Scientist: Our target is a cupin from Pseudomonadota, and the binder is an antibody Fv. What does the surface under it look like?

Colleague: It is mixed: strands and loops carrying histidines, phenylalanines and valine, with an acidic residue in the middle and arginines at the edges. Everything we discuss is computed, structures and outcomes alike; no measured affinity backs any of it.

Scientist: Here are the sequences, numbered straight along each chain.

Target: MLLPHITTDEHGHSLLGEVDLNMEPLGGFGGRDATYFRRIQAATQDVEYWRIGHALPGHFVDFAPTGASTFFAVFSGQMHMTVSNGESVQLARGDMMLAQDIAGQGHMTRFIGQEPCTYLMITMPGGFK

Starting binder: VH: EVQLVESGGGLVQPGGSLRLSCAASGFTIDDYFMSWVRQAPGKGLEWVATISDDGGSTYYLDSVKGRFTISRDSSKNTLYLQMNSLRAEDTAVYYCAPRMYGAFSYWGQGTLVTVSS VL: DIQMTQSPSSLSASVGDRVTITCKASQNVGILLAWYQQKPGKAPKTLIYLISNLETGVPSRFSGSGSGTDFTLTISSLQPEDFATYFCLQQYGGKSTFGQGTKVEIK

Colleague: I'll put HC or LC before every binder residue; unlabelled residues belong to the cupin. In the starting model, HC R99 forms a salt bridge with D62, while the backbones of HC Y101 and HC G102 hydrogen-bond to that same aspartate. HC D31 rests on H59, HC Y32 on F60 and HC F33 on A64. On the light side, LC N28 and LC I31 sit along H13 and S84, LC L32 covers F63, and LC Q91 and LC Y92 meet Q105.

Scientist: Trial 1 is HC G102R, in CDR-H3. What happens?

Colleague: The modelled interface deteriorates sharply, so the start remains the current lead. HC G102 has no side chain and reaches D62 through its backbone. With arginine there, the model no longer settles on a pose. The opposite charge might look attractive beside an aspartate, but the side chain's size is probably the problem.

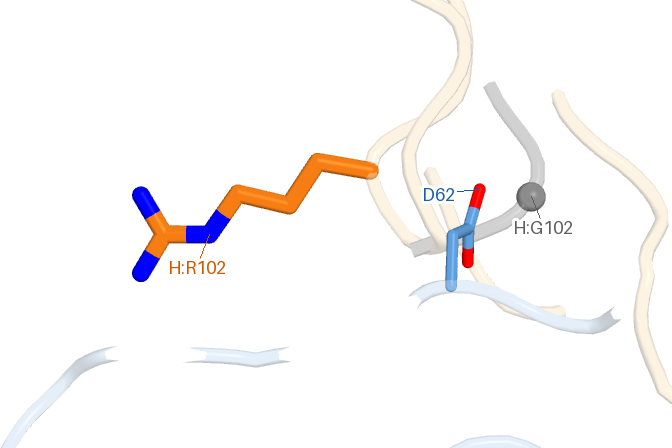
HC G102R laid onto the earlier design's pose, with the old side chain in gray, the new one in orange and target residue D62 in blue. In every panel, a dashed line is a polar contact in that particular model; the text goes by what most predictions agree on, which may be fewer bonds.

Scientist: Trial 2 stays in CDR-H3, with HC R99W.

Colleague: Again the modelled interface deteriorates by a wide margin, and the mutation is dropped. HC R99 pairs with D62 and also hydrogen-bonds to the backbone of F63. The tryptophan version has no dependable placement. A bulky, mostly nonpolar ring is likely a poor partner for an acidic residue.

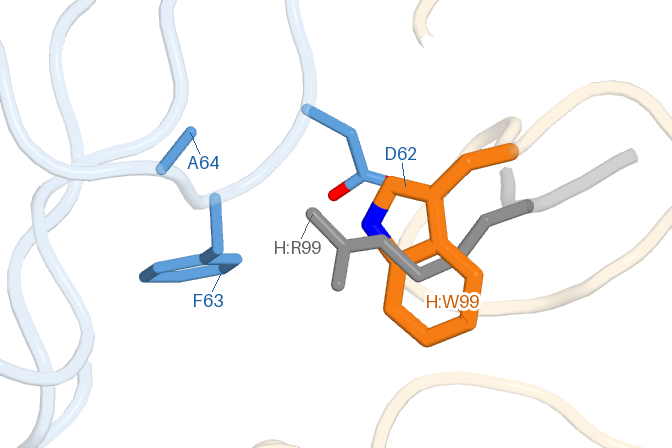
HC R99W beside target residues D62, F63 and A64.

Scientist: Trial 3 pairs HC Y32W in CDR-H1 with HC G102H in CDR-H3.

Colleague: Together they make the modelled interface much worse, and neither is kept. HC Y32 lies against F60, and HC G102 gives its backbone bond to D62; after the change, neither position can be placed reliably. The pair can't be separated, though histidine, like arginine, puts a side chain where glycine has none.

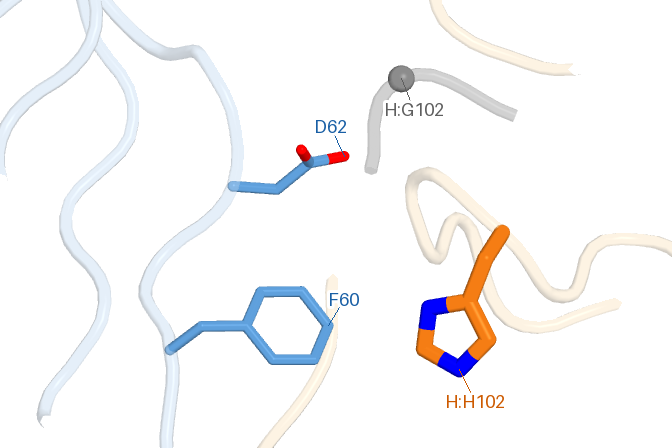
HC G102H laid onto the earlier design's pose, near target residues F60 and D62.

Scientist: In trial 4 the light chain changes: LC N28S in CDR-L1 and LC Y92R in CDR-L3.

Colleague: The modelled interface deteriorates, though less severely, and the start still leads. LC N28 touches H13 and bonds to it through its backbone, while LC Y92 lies on G12 and Q105. Neither replacement gets a trustworthy position. Trading an aromatic ring for a charged chain may cost packing at LC 92, but the trial doesn't say which mutation matters more.

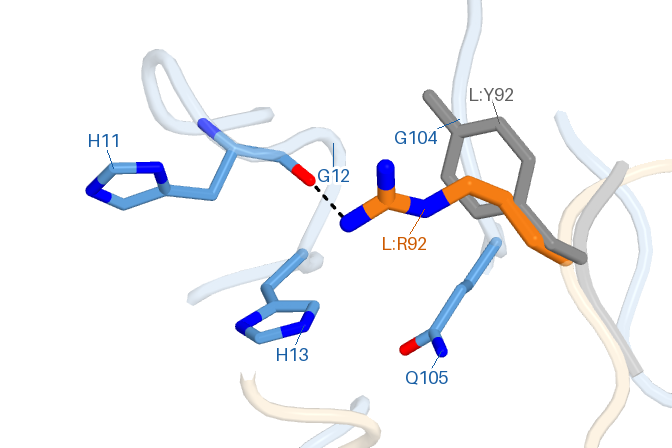
LC Y92R near target residues H11, G12, H13, G104 and Q105.

Scientist: Trial 5 combines HC D31Q in CDR-H1 with LC L32V in CDR-L1.

Colleague: The modelled interface improves, and both mutations go into the current lead. HC Q31 makes only light contact with H59 and F60, and LC V32 keeps F63 while adding Q105. Nearby, HC F33 now reaches V61 and D62, and HC D53 gains a hydrogen bond to H59; LC I31 lets go of F63. Removing a negative charge at HC 31 may help, but the credit belongs to the pair.

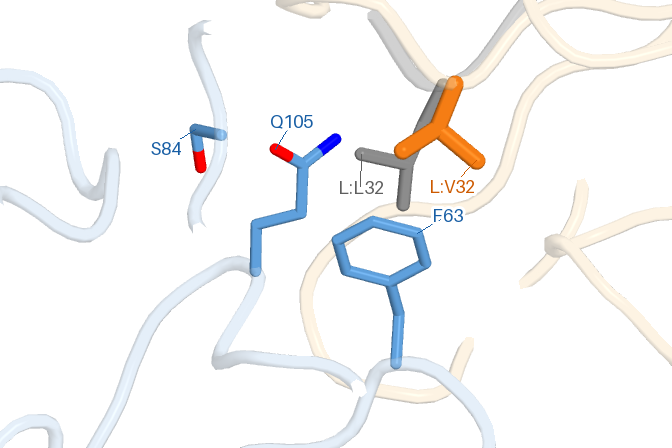
LC L32V with target residues F63, S84 and Q105.

Scientist: Trial 6 tests LC Q91Y, in CDR-L3, on that lead.

Colleague: The modelled interface deteriorates, so LC Q91 stays. In this lead its side chain touches F63 and hydrogen-bonds to that residue's backbone, while its own backbone bonds to Q105. Tyrosine keeps all of that and even adds packing on Q105. The losses are on the heavy chain: HC F33 leaves V61 and D62, and HC D53 loses its bond to H59. Tyrosine's extra bulk could be shifting the fit.

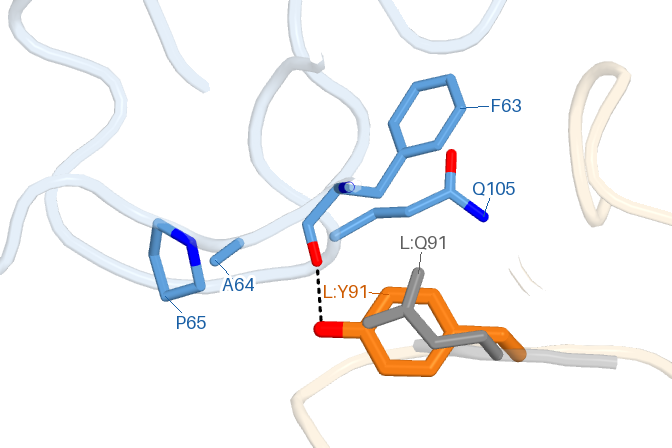
LC Q91Y among target residues F63, A64, P65 and Q105.

Scientist: Trial 7 puts a charge at the same place: LC Q91R.

Colleague: This time the modelled interface deteriorates heavily, and the current lead is unchanged. The contacts of LC Q91 with F63 and Q105 have no reliable replacement, because the arginine isn't confidently placed. A long, positively charged chain is probably unwelcome next to a phenylalanine.

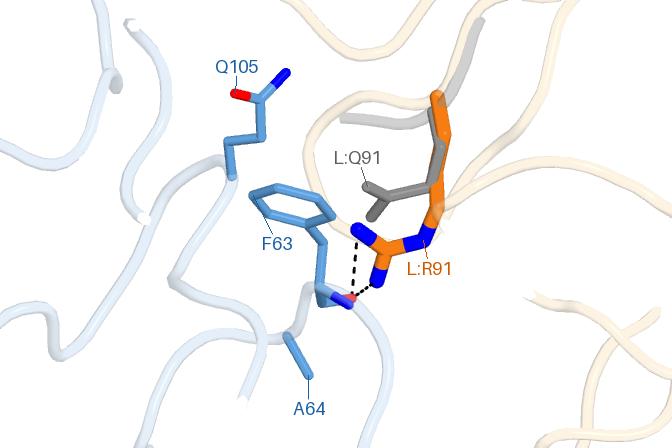
LC Q91R near target residues F63, A64 and Q105.

Scientist: Trial 8 is HC D53I, in CDR-H2.

Colleague: The modelled interface deteriorates, and HC D53 is retained. The aspartate hydrogen-bonds to H59; isoleucine settles on V61 instead. HC F33 loses V61 and D62, and LC Q91 no longer packs against F63, although LC I31 regains F63 and LC Y92 picks up H13. A nonpolar side chain can't replace the hydrogen bond to H59, which is a likely part of the cost.

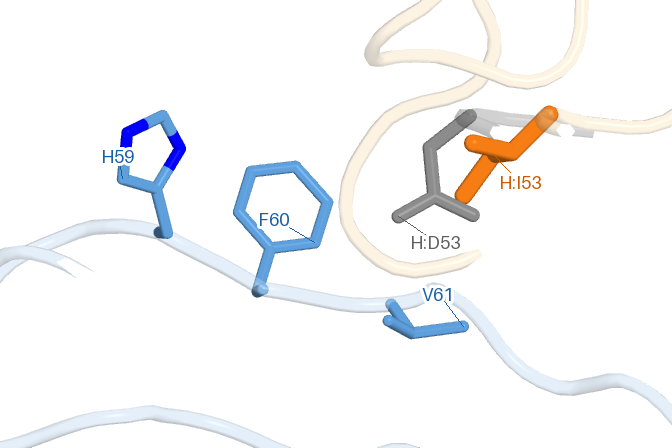
HC D53I with target residues H59, F60 and V61.

Scientist: And trial 9, HC F33L in CDR-H1?

Colleague: The modelled interface improves, and leucine joins the current lead. It is the only mutation here, so the gain is its own. The contacts don't explain it well: HC F33 covers V61, D62 and A64, whereas HC L33 keeps only V61. HC D53 adds packing on V61, but the side chain of LC Q91 gives up F63. Perhaps the smaller residue relieves some crowding.

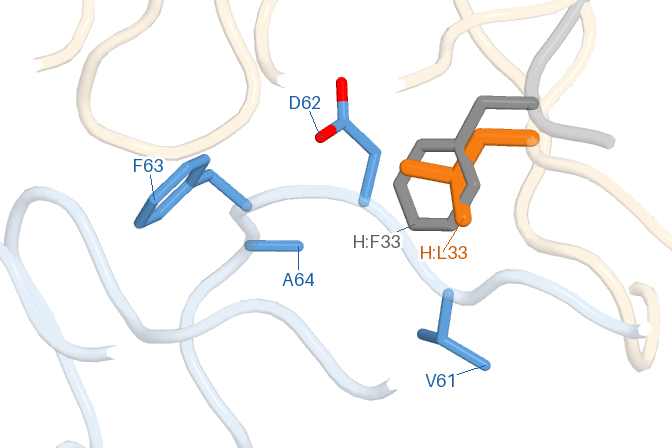
HC F33L near target residues V61, D62, F63 and A64.

Scientist: Trial 10 is LC S96A, at the end of CDR-L3.

Colleague: The modelled interface deteriorates badly, and LC S96 stays in place. Neither serine nor alanine holds a steady contact with the target, so any effect must be indirect. Elsewhere, HC Q31 swaps its backbone bond with F60 for one to H59, HC L33 leaves V61, and HC D53 loses its bond to H59. New packing by HC Y32 on H59 and LC I31 on F63 doesn't make up for it. Why so small a change does this isn't clear from the contacts.

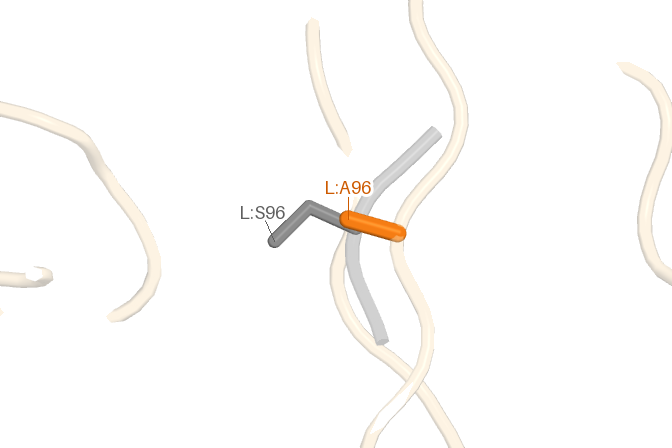
LC S96A, with no target residue close enough to be drawn.

Scientist: Trial 11 joins HC R99S + LC Q91Y + LC Y92W, all in the third CDR loops.

Colleague: The modelled interface deteriorates strongly, and none of the three is adopted. HC S99 gives up the salt bridge but still hydrogen-bonds to D62. LC Y91 packs on F63. LC W92 spreads over H11, G12, H13, G104 and Q105, a wider patch than tyrosine covers. Against that, HC Q31 loses its backbone bond with F60, HC L33 loses V61 and HC D53 loses H59. LC Q91Y also fares poorly alone, so it is a suspect, not a proven cause.

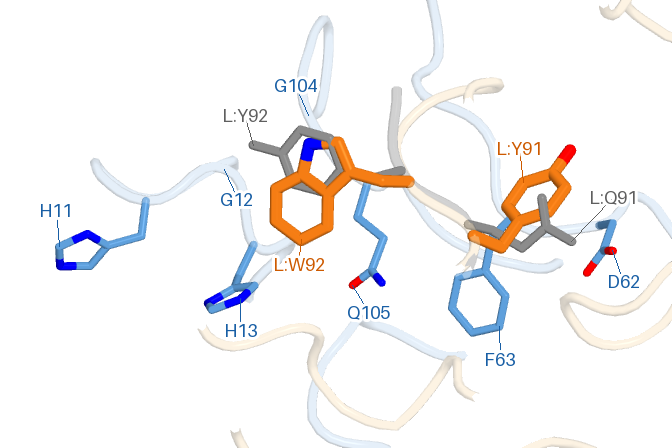
LC Y92W and LC Q91Y around target residues H11, G12, H13, D62, F63, G104 and Q105.

Scientist: Trial 12 is HC R99S + LC Y92W + LC S96A.

Colleague: Here the modelled interface improves, and all three mutations enter the current lead. HC S99 keeps a hydrogen bond to D62 and packs on it, and the backbone of HC M100 now bonds there too. LC W92 covers the same broad patch, from H11 to Q105, where a large aromatic surface plausibly suits the packing. HC L33 moves from V61 to D62. LC A96 still touches nothing steadily, and since LC S96A fails alone, its value seems to depend on its partners. The gain belongs to the set.

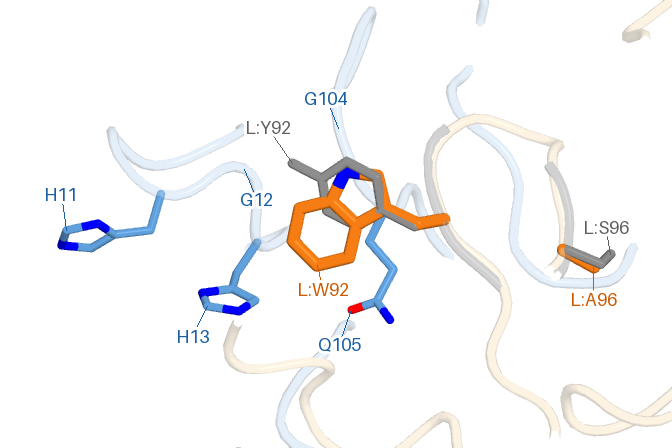
LC Y92W and LC S96A, with target residues H11, G12, H13, G104 and Q105.

Scientist: Trial 13 is HC Q31D + LC W92Y, which restores the starting residue at both positions.

Colleague: The modelled interface deteriorates greatly, so HC Q31 and LC W92 remain. HC D31 still packs on H59 but lacks the backbone bond with F60. LC Y92 loses H11 and H13, as might be expected of a smaller ring. HC L33 leaves D62, HC D53 loses its bond to H59, and HC Y101 loses one to R110. How the two mutations share the damage is unknown.

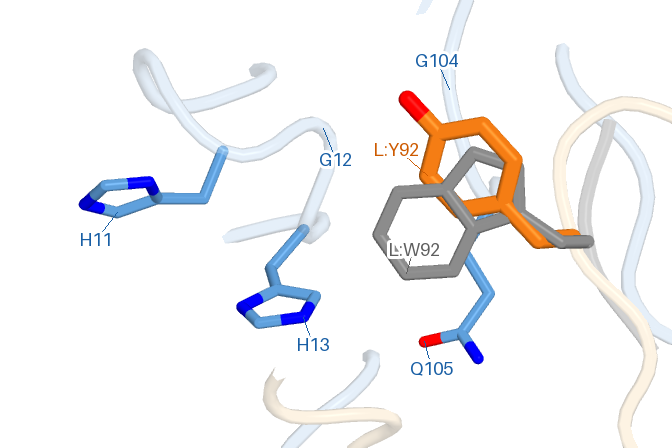
LC W92Y near target residues H11, G12, H13, G104 and Q105.

Scientist: Trial 14 spans three loops: HC D53E + HC G102N + LC I31T.

Colleague: The modelled interface is far worse for it, and the current lead holds. HC D53 bonds to H59 and packs on V61, HC G102 bonds to D62 through its backbone, and LC I31 pairs with S84 while packing on N85 and G86. None of the replacements is placed with confidence. Asparagine again adds bulk at HC 102, but the three mutations can't be told apart.

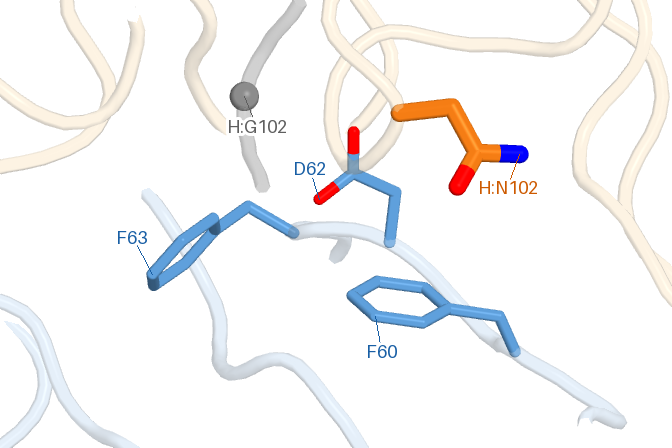
HC G102N laid onto the earlier design's pose, with target residues F60, D62 and F63.

Scientist: Trial 15 is HC G102L + LC G30V.

Colleague: A large deterioration of the modelled interface, and neither mutation is kept. HC G102 loses its dependable bond to D62, and LC G30, which only grazes H13, S84 and Q105, becomes a valine of uncertain position. Both swaps add a side chain to a glycine, so crowding is a reasonable guess, without saying which one dominates.

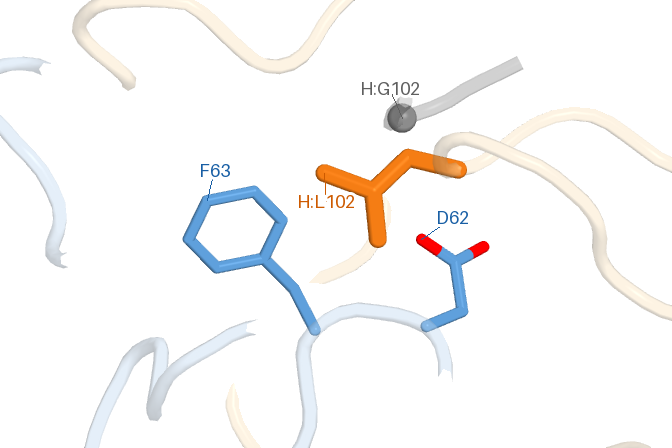
HC G102L near target residues D62 and F63.

Scientist: That is the last trial. Which design leads?

Colleague: The one from trial 12. It carries HC D31Q, HC F33L, HC R99S, LC L32V, LC Y92W and LC S96A, and its modelled interface is far better than the start's.

Final binder: VH: EVQLVESGGGLVQPGGSLRLSCAASGFTIDQYLMSWVRQAPGKGLEWVATISDDGGSTYYLDSVKGRFTISRDSSKNTLYLQMNSLRAEDTAVYYCAPSMYGAFSYWGQGTLVTVSS VL: DIQMTQSPSSLSASVGDRVTITCKASQNVGIVLAWYQQKPGKAPKTLIYLISNLETGVPSRFSGSGSGTDFTLTISSLQPEDFATYFCLQQWGGKATFGQGTKVEIK

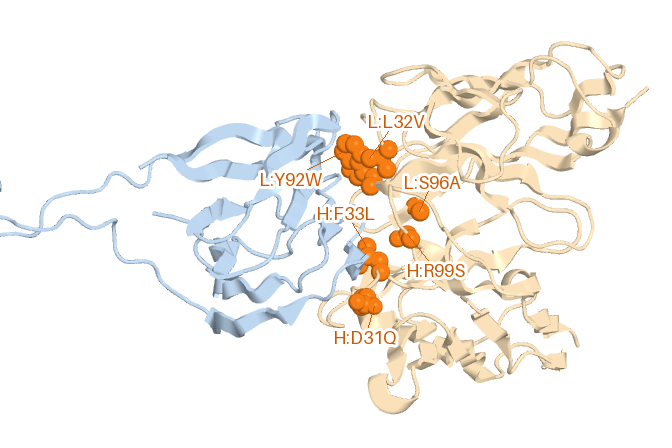
The whole final complex, with the target in pale blue, the binder in pale orange and the side chains that differ from the start as orange spheres.

Scientist: So what does this cupin want from a binder?

Colleague: The predictions favor a heavy chain gathered around D62. HC 102 should stay glycine: arginine fails there alone, and histidine, asparagine and leucine all fail in combinations. At HC 99, tryptophan fails alone; serine appears in both a losing and a winning set, so a small polar residue is workable rather than proven best. HC D53 is worth keeping for H59, since isoleucine does worse; glutamate is tested only in company.

Scientist: And the rest of the heavy chain?

Colleague: Leucine is favored over phenylalanine at HC 33, on its own evidence. Glutamine looks better than aspartate at HC 31, but both comparisons include another mutation.

Scientist: What about the light chain?

Colleague: LC 91 favors glutamine; tyrosine and, more severely, arginine weaken the prediction. LC 92 seems to want a broad aromatic side chain over the stretch from H11 to H13 and across to G104 and Q105, with tryptophan ahead of tyrosine, though never tested alone. Valine at LC 32 is acceptable alongside HC D31Q. LC S96A should be treated as dependent on its context. Above all, avoid adding bulk at HC G102 or charge at LC 91, and be wary of swaps that cost HC D53 its bond to H59.